# Editing a minibinder against a Marinobacter phage tail assembly protein

The target, a phage tail assembly protein from Marinobacter sp.: MTEDKKLILSTQKSIHKPIEIEIDGKTYQNRPLSRTTFDEVKKYEKDALKGDIEALYNQVQVLFGVPIEVLNKIDVRDINTLITYTMEQIFKSSAKTEKEKAEKNGSKPGQPSSA

The starting design, a 67-residue minibinder: NISEFIEEMIEYLEDLIDFAEKIKKKLEKKLKKAKDKEEKEALELNQEIKKERLKNYYKVLSELKNQ

This is the structural model for those sequences.
């Protein structure tokens, strides 16, 4: 059997581990952090800083696909904490460049950057 | 390369910090002038949110500069 030599990508799902949150017992995962999604999040971040509280909620909706009527029931301070947590996870992952444990690029059992 | 990506993130965070610091100062002025209890409470909430966001920006920026 061939080893995972082909990289398979999807517009619907990232190959990277998603950030997961739970709201009222239901789990949500972040949508792929595409250029489009990232640009929307950046815009909403600035709108929120200008005082547009709705933009905080819109960020979460864009990132996780949570229905807005569910988010509207959550304390705005908790929404803000969720955004802070999410941004930390995104930047931490990017800064470390921890690709799936590619470990010493040896050639070894763990299966490197395959699909 | 990685260095270029990190520089772009640093510039983004620095832009956010500059913007947020201006808003924080504006909120502080509004809070000093606020007389209505509901207005004061709303401004204090907004101020707390911005403080948390700024704390996060500085934390991530520091980590990026130390990488």
């Amino acid at each position: 059997m061939t080893e995972d030599k082909k990289l398979i990508l999807s517009t619907q799902k990232s190959i990277h581990k998603p950030i997961e949150i739970e709201i009222d017992g239901k789990t949500y995962q972040n949508r792929p952090l595409s250029r489009t999604t990232f640009d929307e999040v950046k815009k909403y971040e600035k709108d929120a800083l200008k005082g547009d509280i709705e933009a905080l909620y819109n960020q979460v909706q864009v990132l996780f696909g949570v229905p807005i009527e569910v988010l509207n029931k959550i304390d705005v301070r908790d929404i803000n904490t969720l955004i802070t947590y999410t941004m930390e996870q995104i930047f931490k992952s990017s800064a470390k460049t921890e690709k799936e444990k590619a470990e010493k690029n040896g050639s070894k059992p763990g299966q490197p950057s395959s699909a | 390369n990685i260095s270029e990506f990190i520089e772009e993130m640093i510039e983004y965070l620095e832009d956010l910090i500059d913007f947020a610091e201006k808003i924080k100062k504006k909120l502080e002025k509004k809070l000093k002038k606020a007389k209505d209890k509901e207005e004061k409470e709303a401004l204090e909430l907004n101020q707390e949110i911005k403080k948390e966001r700024l704390k996060n920006y500085y934390k991530v920026l520091s980590e990026l500069k130390n990488q």

The site is largely helical, and the binder lays two helices across it. Helix 1 covers target K42, E45, K46, L49 and K50 and also reaches F91. Helix 2 runs from target V76 and R77 past N80 and T84 to E88 and F91, with side chains extending across to E45 and L49. All structures and binding outcomes here are computed predictions, not laboratory measurements.

## 1. I49L

The first candidate carries I49L, and the modelled interface improves. On binder helix 2, the isoleucine lies against target L56, V76 and N80. Leucine exchanges L56 for R77, keeping the other contacts and the backbone hydrogen bond to N80. The two side chains are the same size, so leucine's branching probably suits this patch better. The edit is kept.

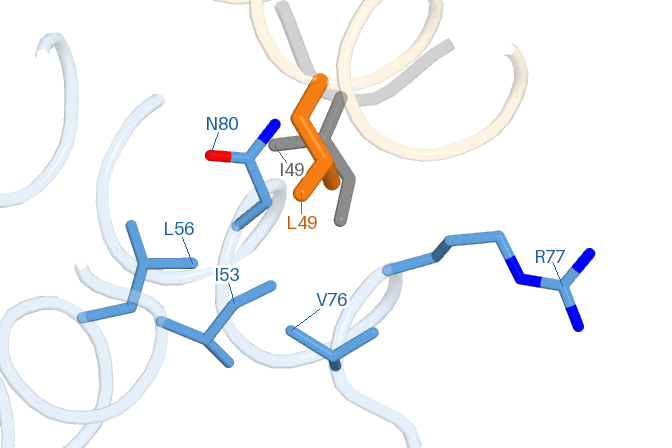
I49L beside target L56, V76, R77 and N80, with the old side chain gray, the new one orange and target residues blue. Each close-up shows one of several predicted models, with close polar atoms joined by dashes; the text goes by what most predictions agree on, which may be fewer bonds.

## 2. I2V/L13T

With I2V/L13T, predicted binding is reduced, and neither helix 1 edit is kept. Valine still touches target E98, as isoleucine does, but threonine scarcely reaches target F91, on which the leucine rests. Losing hydrophobic cover for that ring is the likelier cause, though the edits are not tested separately.

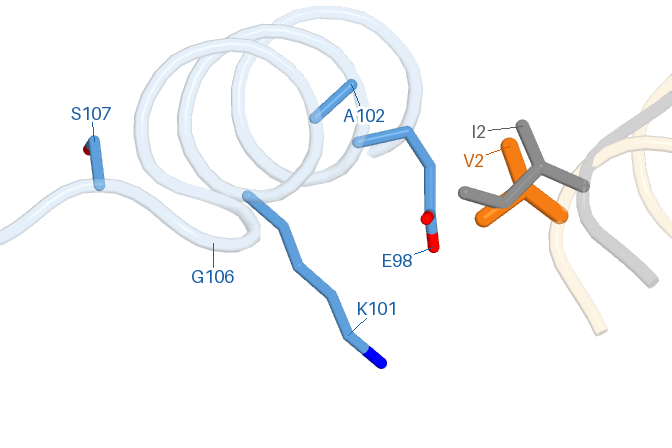
I2V with target E98, K101 and A102.

## 3. R53K

R53K is predicted to strengthen binding greatly. The arginine, on helix 2, forms a salt bridge with target E45, hydrogen-bonds to N80 and lies against N80 and I83. Lysine keeps the salt bridge and settles along E45 and N80, giving up the hydrogen bond and I83. Elsewhere, binder D15 gains a salt bridge to target K46. Perhaps a slim cation fits here more easily than a broad guanidinium group. The best design so far is now I49L/R53K.

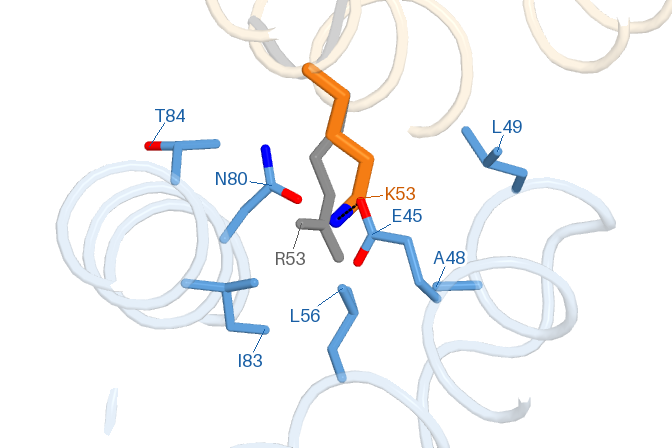
R53K among target E45, N80, I83 and their neighbours.

## 4. K59F

The K59F candidate is expected to be a much weaker binder and is dropped. On helix 2, the lysine makes a salt bridge with target E88. Phenylalanine touches target E88 and K92 but cannot pair with the carboxylate, which suggests that charge matters more here than added surface.

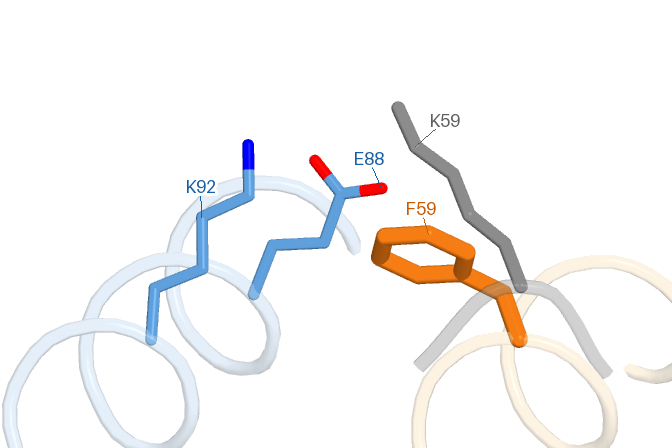
K59F beside target E88 and K92.

## 5. L13F/K53D

Under L13F/K53D the modelled interface deteriorates sharply. Binder F13 adds target M87 to the existing F91 contact. Binder D53 hydrogen-bonds to target N80 but puts a negative charge beside E45, in place of the salt bridge. Binder L49 and E52 lose their hydrogen bonds to target N80, and binder K50 loses its bond to the backbone of target A48, although binder E8 gains a salt bridge to target K42. Repulsion is the natural suspect, but the pair leaves the blame uncertain. Both edits are discarded.

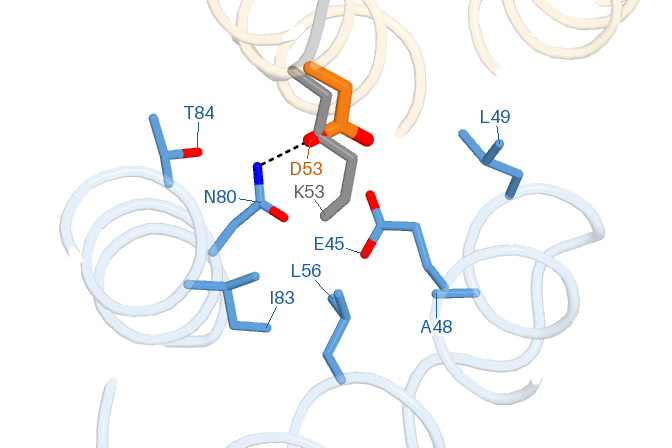
K53D with target E45, A48 and N80 among the surrounding residues.

## 6. E48N

E48N makes the design less likely to bind, by the model. The helix 2 glutamate lies against target R77, whereas asparagine finds no lasting partner. A new contact between binder M9 and target F38 does not make up the difference. Glutamate's reach and negative charge may both help beside the arginine, and E48 stays.

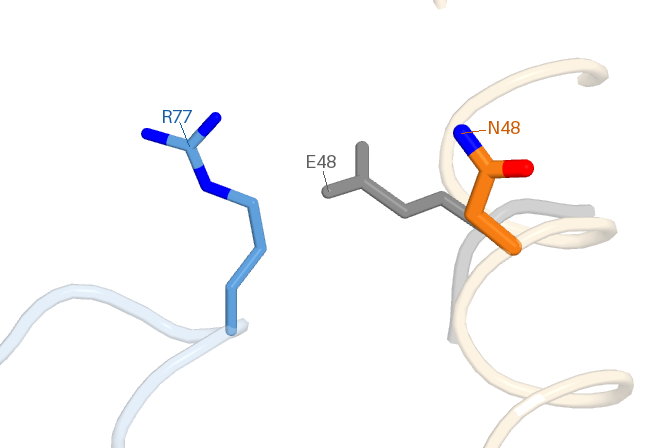
E48N and target R77.

## 7. I2L

Predicted binding is essentially unchanged by I2L. Either isomer rests against target E98 from the start of helix 1, so branching seems to matter little here. The best design so far retains I2.

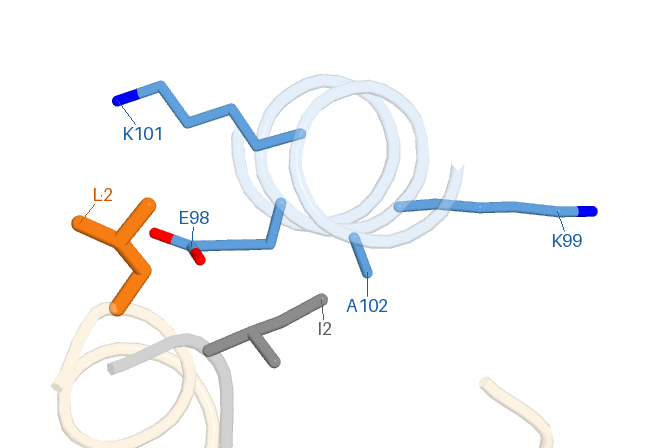
I2L near target E98, K99, K101 and A102.

## 8. F5K

F5K leaves predicted binding about where it is. On helix 1, phenylalanine touches target S94, while lysine leans on E98 without forming a salt bridge. Binder M9, I23 and K53 pick up target A95, K50 and L49 respectively, and binder Y57 loses its packing against target E45. The ring appears dispensable, but the edit is not adopted.

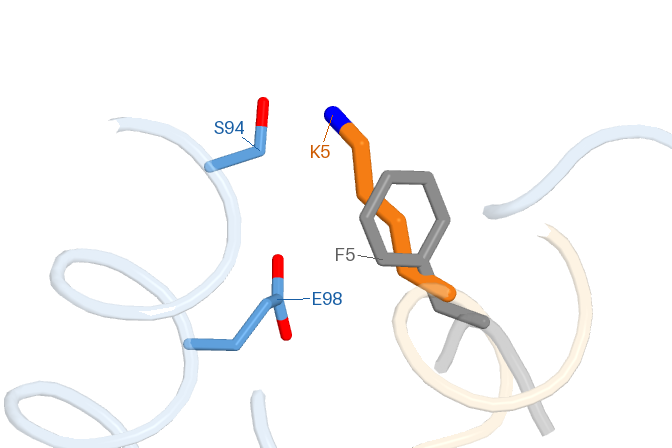
F5K with target S94 and E98.

## 9. Y12D/K53R

Y12D/K53R is predicted to weaken binding greatly, and the candidate is set aside. The helix 1 tyrosine lies along target K42, which the short aspartate hardly reaches. Arginine keeps the salt bridge to target E45, hydrogen-bonds to Q59 and N80 and touches I83. Among other shifts, binder D15 loses its salt bridge to target K46, binder E48 leaves target R77, and binder K59 approaches the like charge of target K92. Candidate 3 already favors lysine over arginine, so the cost of Y12D itself is unknown.

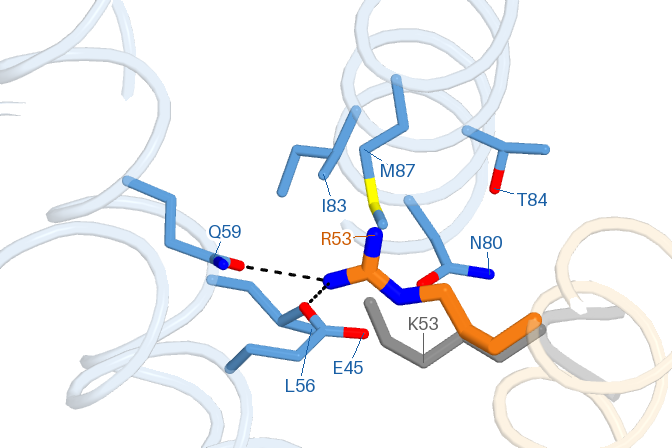
K53R amid target E45, Q59, N80 and I83.

## 10. I23N/V60M

Predicted binding is improved with I23N/V60M. On helix 1, asparagine rests against target L49, which the isoleucine only grazes. On helix 2, methionine keeps valine's contacts with target E88 and F91 and extends to M87. Binder K50 also moves its hydrogen bond from the backbone of target A48 to that of target L49. A longer, flexible side chain plausibly fills the hydrophobic patch at M87 and F91 better, but neither edit can be credited alone. Both join the best design so far.

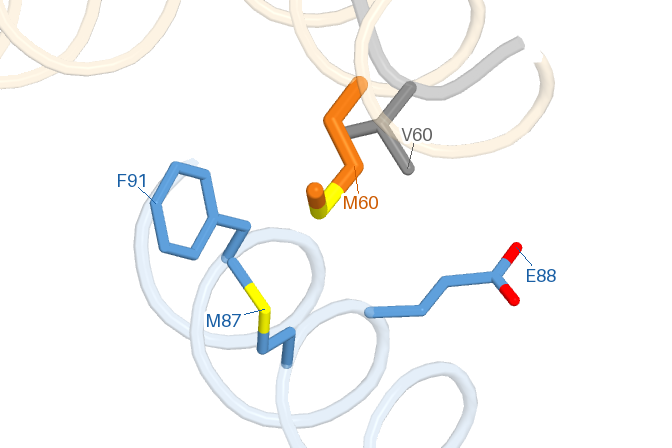
V60M beside target M87, E88 and F91.

## 11. F19I

The modelled interface deteriorates with F19I. Both side chains reach target K46, L49 and K50 from helix 1, and binder L16 and K53 even gain contact with target L49, so the contacts do not explain the loss. A broad ring may simply cover the leucine and the lysine stems more fully. F19 is retained.

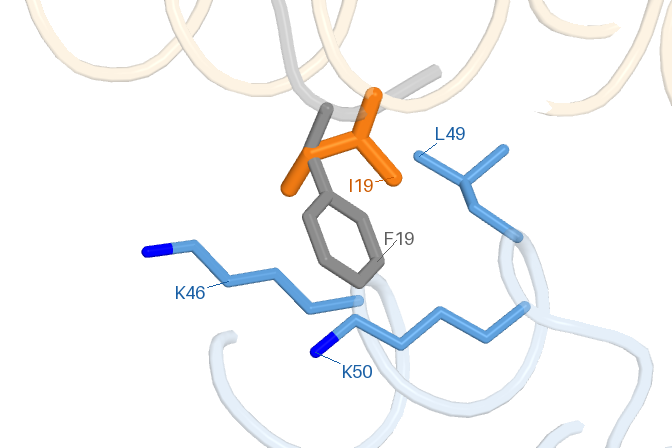
F19I against target K46, L49 and K50.

## 12. E52Y

The E52Y candidate is expected to bind about as well as the best design so far. The helix 2 glutamate hydrogen-bonds to target N80 and T81, whereas tyrosine lies over T81 and T84. Binder K53 gains a hydrogen bond to target N80, and binder L16 loses touch with target K46. These exchanges may roughly cancel, and E52 stays.

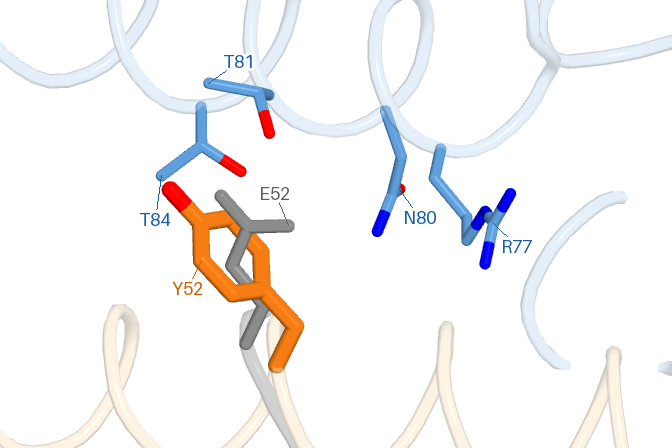
E52Y with target R77, N80, T81 and T84.

## 13. N46L

N46L makes no appreciable difference to predicted binding. From helix 2, asparagine only brushes target A48, G51 and I53, while leucine sits more closely against the loop residue G51 and against I53. Extra hydrophobic contact here apparently adds little, and the edit is not carried forward.

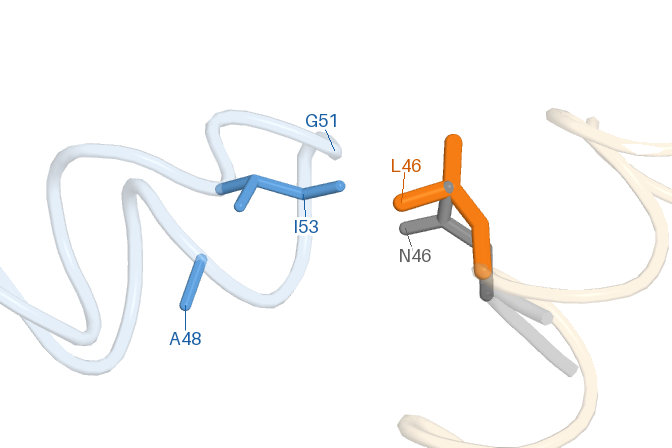
N46L near target A48, G51 and I53.

## 14. L13M

With L13M, the design is about as likely to bind as before, by the model. Methionine takes over leucine's contact with target F91, while binder L16 slips off target E45. A nonpolar side chain of similar size seems to serve the ring equally well. L13 remains.

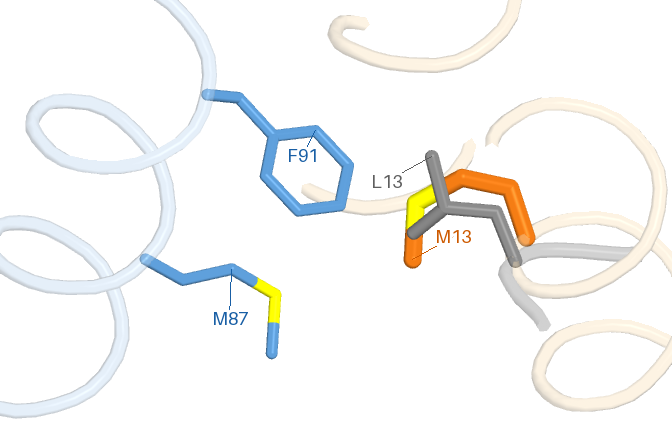
L13M beside target M87 and F91.

## 15. D15Y

Predicted binding holds roughly steady with D15Y. On helix 1, the salt bridge to target K46 becomes a hydrogen bond. Binder M9 gains target S94, while binder L16 and Y57 lose packing against target K46 and E45 respectively. Target K46 seems to accept a neutral polar partner, but the edit is not taken up.

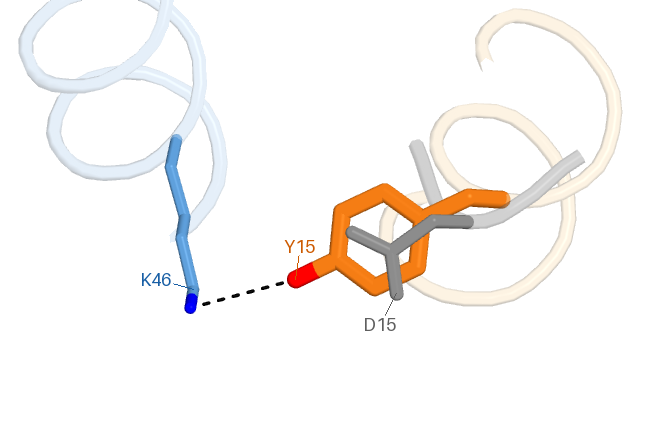
D15Y and target K46.

## 16. E48K

E48K sharply reduces predicted binding and is discarded. Unlike glutamate, lysine has no stable contact with target R77 or any other target residue. Nearby, binder L45 also loses R77, and binder L49 loses its backbone hydrogen bond to target N80. On helix 1, N23 leaves target L49, while D15 gains a salt bridge to target K42. Since removing the charge at binder position 48 hurts and reversing it hurts greatly, an electrostatic preference near R77 is a reasonable inference.

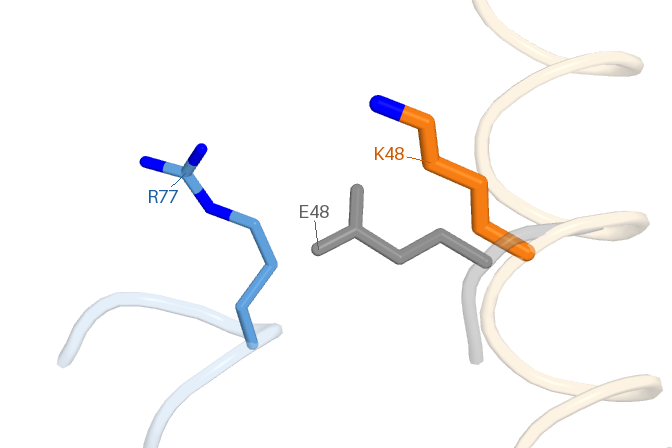
E48K and target R77.

## 17. K53L

The K53L candidate is far less likely to bind, by the model, and is not kept. Lysine lies between target E45 and N80 and pairs with the glutamate. With leucine, the binder cannot be placed reliably, so there are no new contacts to interpret. The lost salt bridge is a plausible cause, although the arginine results suggest that shape matters as well as charge.

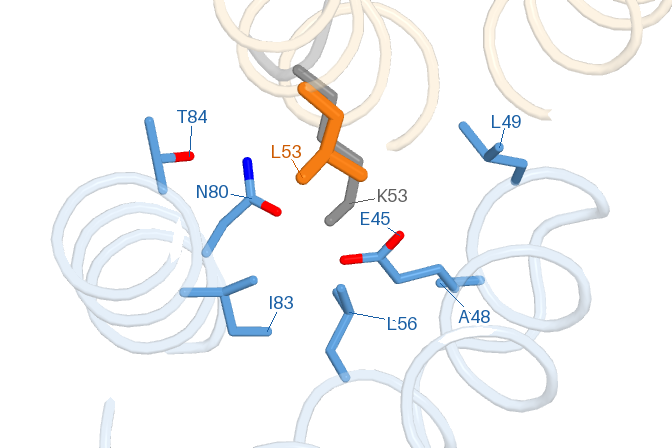
K53L with target E45, N80 and neighbouring residues.

## The final design

The best design overall carries I23N/I49L/R53K/V60M. It is expected to be a much stronger binder than the starting design, and its interface is predicted with confidence.

Its sequence: NISEFIEEMIEYLEDLIDFAEKNKKKLEKKLKKAKDKEEKEALELNQELKKEKLKNYYKMLSELKNQ

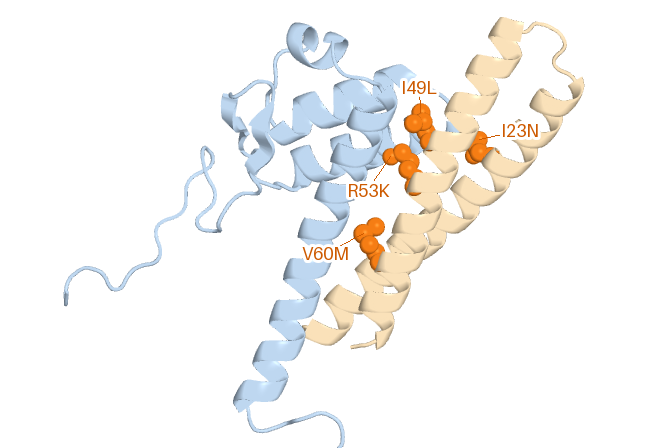
The final complex, with the target pale blue, the binder pale orange and the side chains changed by I23N/I49L/R53K/V60M as orange spheres.

## What this target wants from a binder

The predictions most clearly favor well-placed charges on binder helix 2. Position 53 wants lysine against target E45: arginine and leucine are much poorer, as is a candidate containing aspartate. Position 59 favors lysine over an aromatic ring opposite target E88. Position 48 favors glutamate beside target R77, where asparagine and especially lysine are best avoided.

Around these charges, the predictions favor nonpolar side chains of suitable shape. Leucine is preferred to isoleucine at binder position 49, against target V76, R77 and N80, and phenylalanine to isoleucine at position 19, over target K46, L49 and K50. Target F91 is covered by binder M9, Y12, L13, M60 and L64. Leucine or methionine serves at position 13, while threonine and phenylalanine appear there only in unfavorable pairs of edits. Binder M60 and N23 are supported only as a pair.

Binder positions 2, 5, 15, 46 and 52 each accept a substitution with little predicted effect. They offer the most room for variation, provided the charges facing target E45, R77 and E88 are preserved.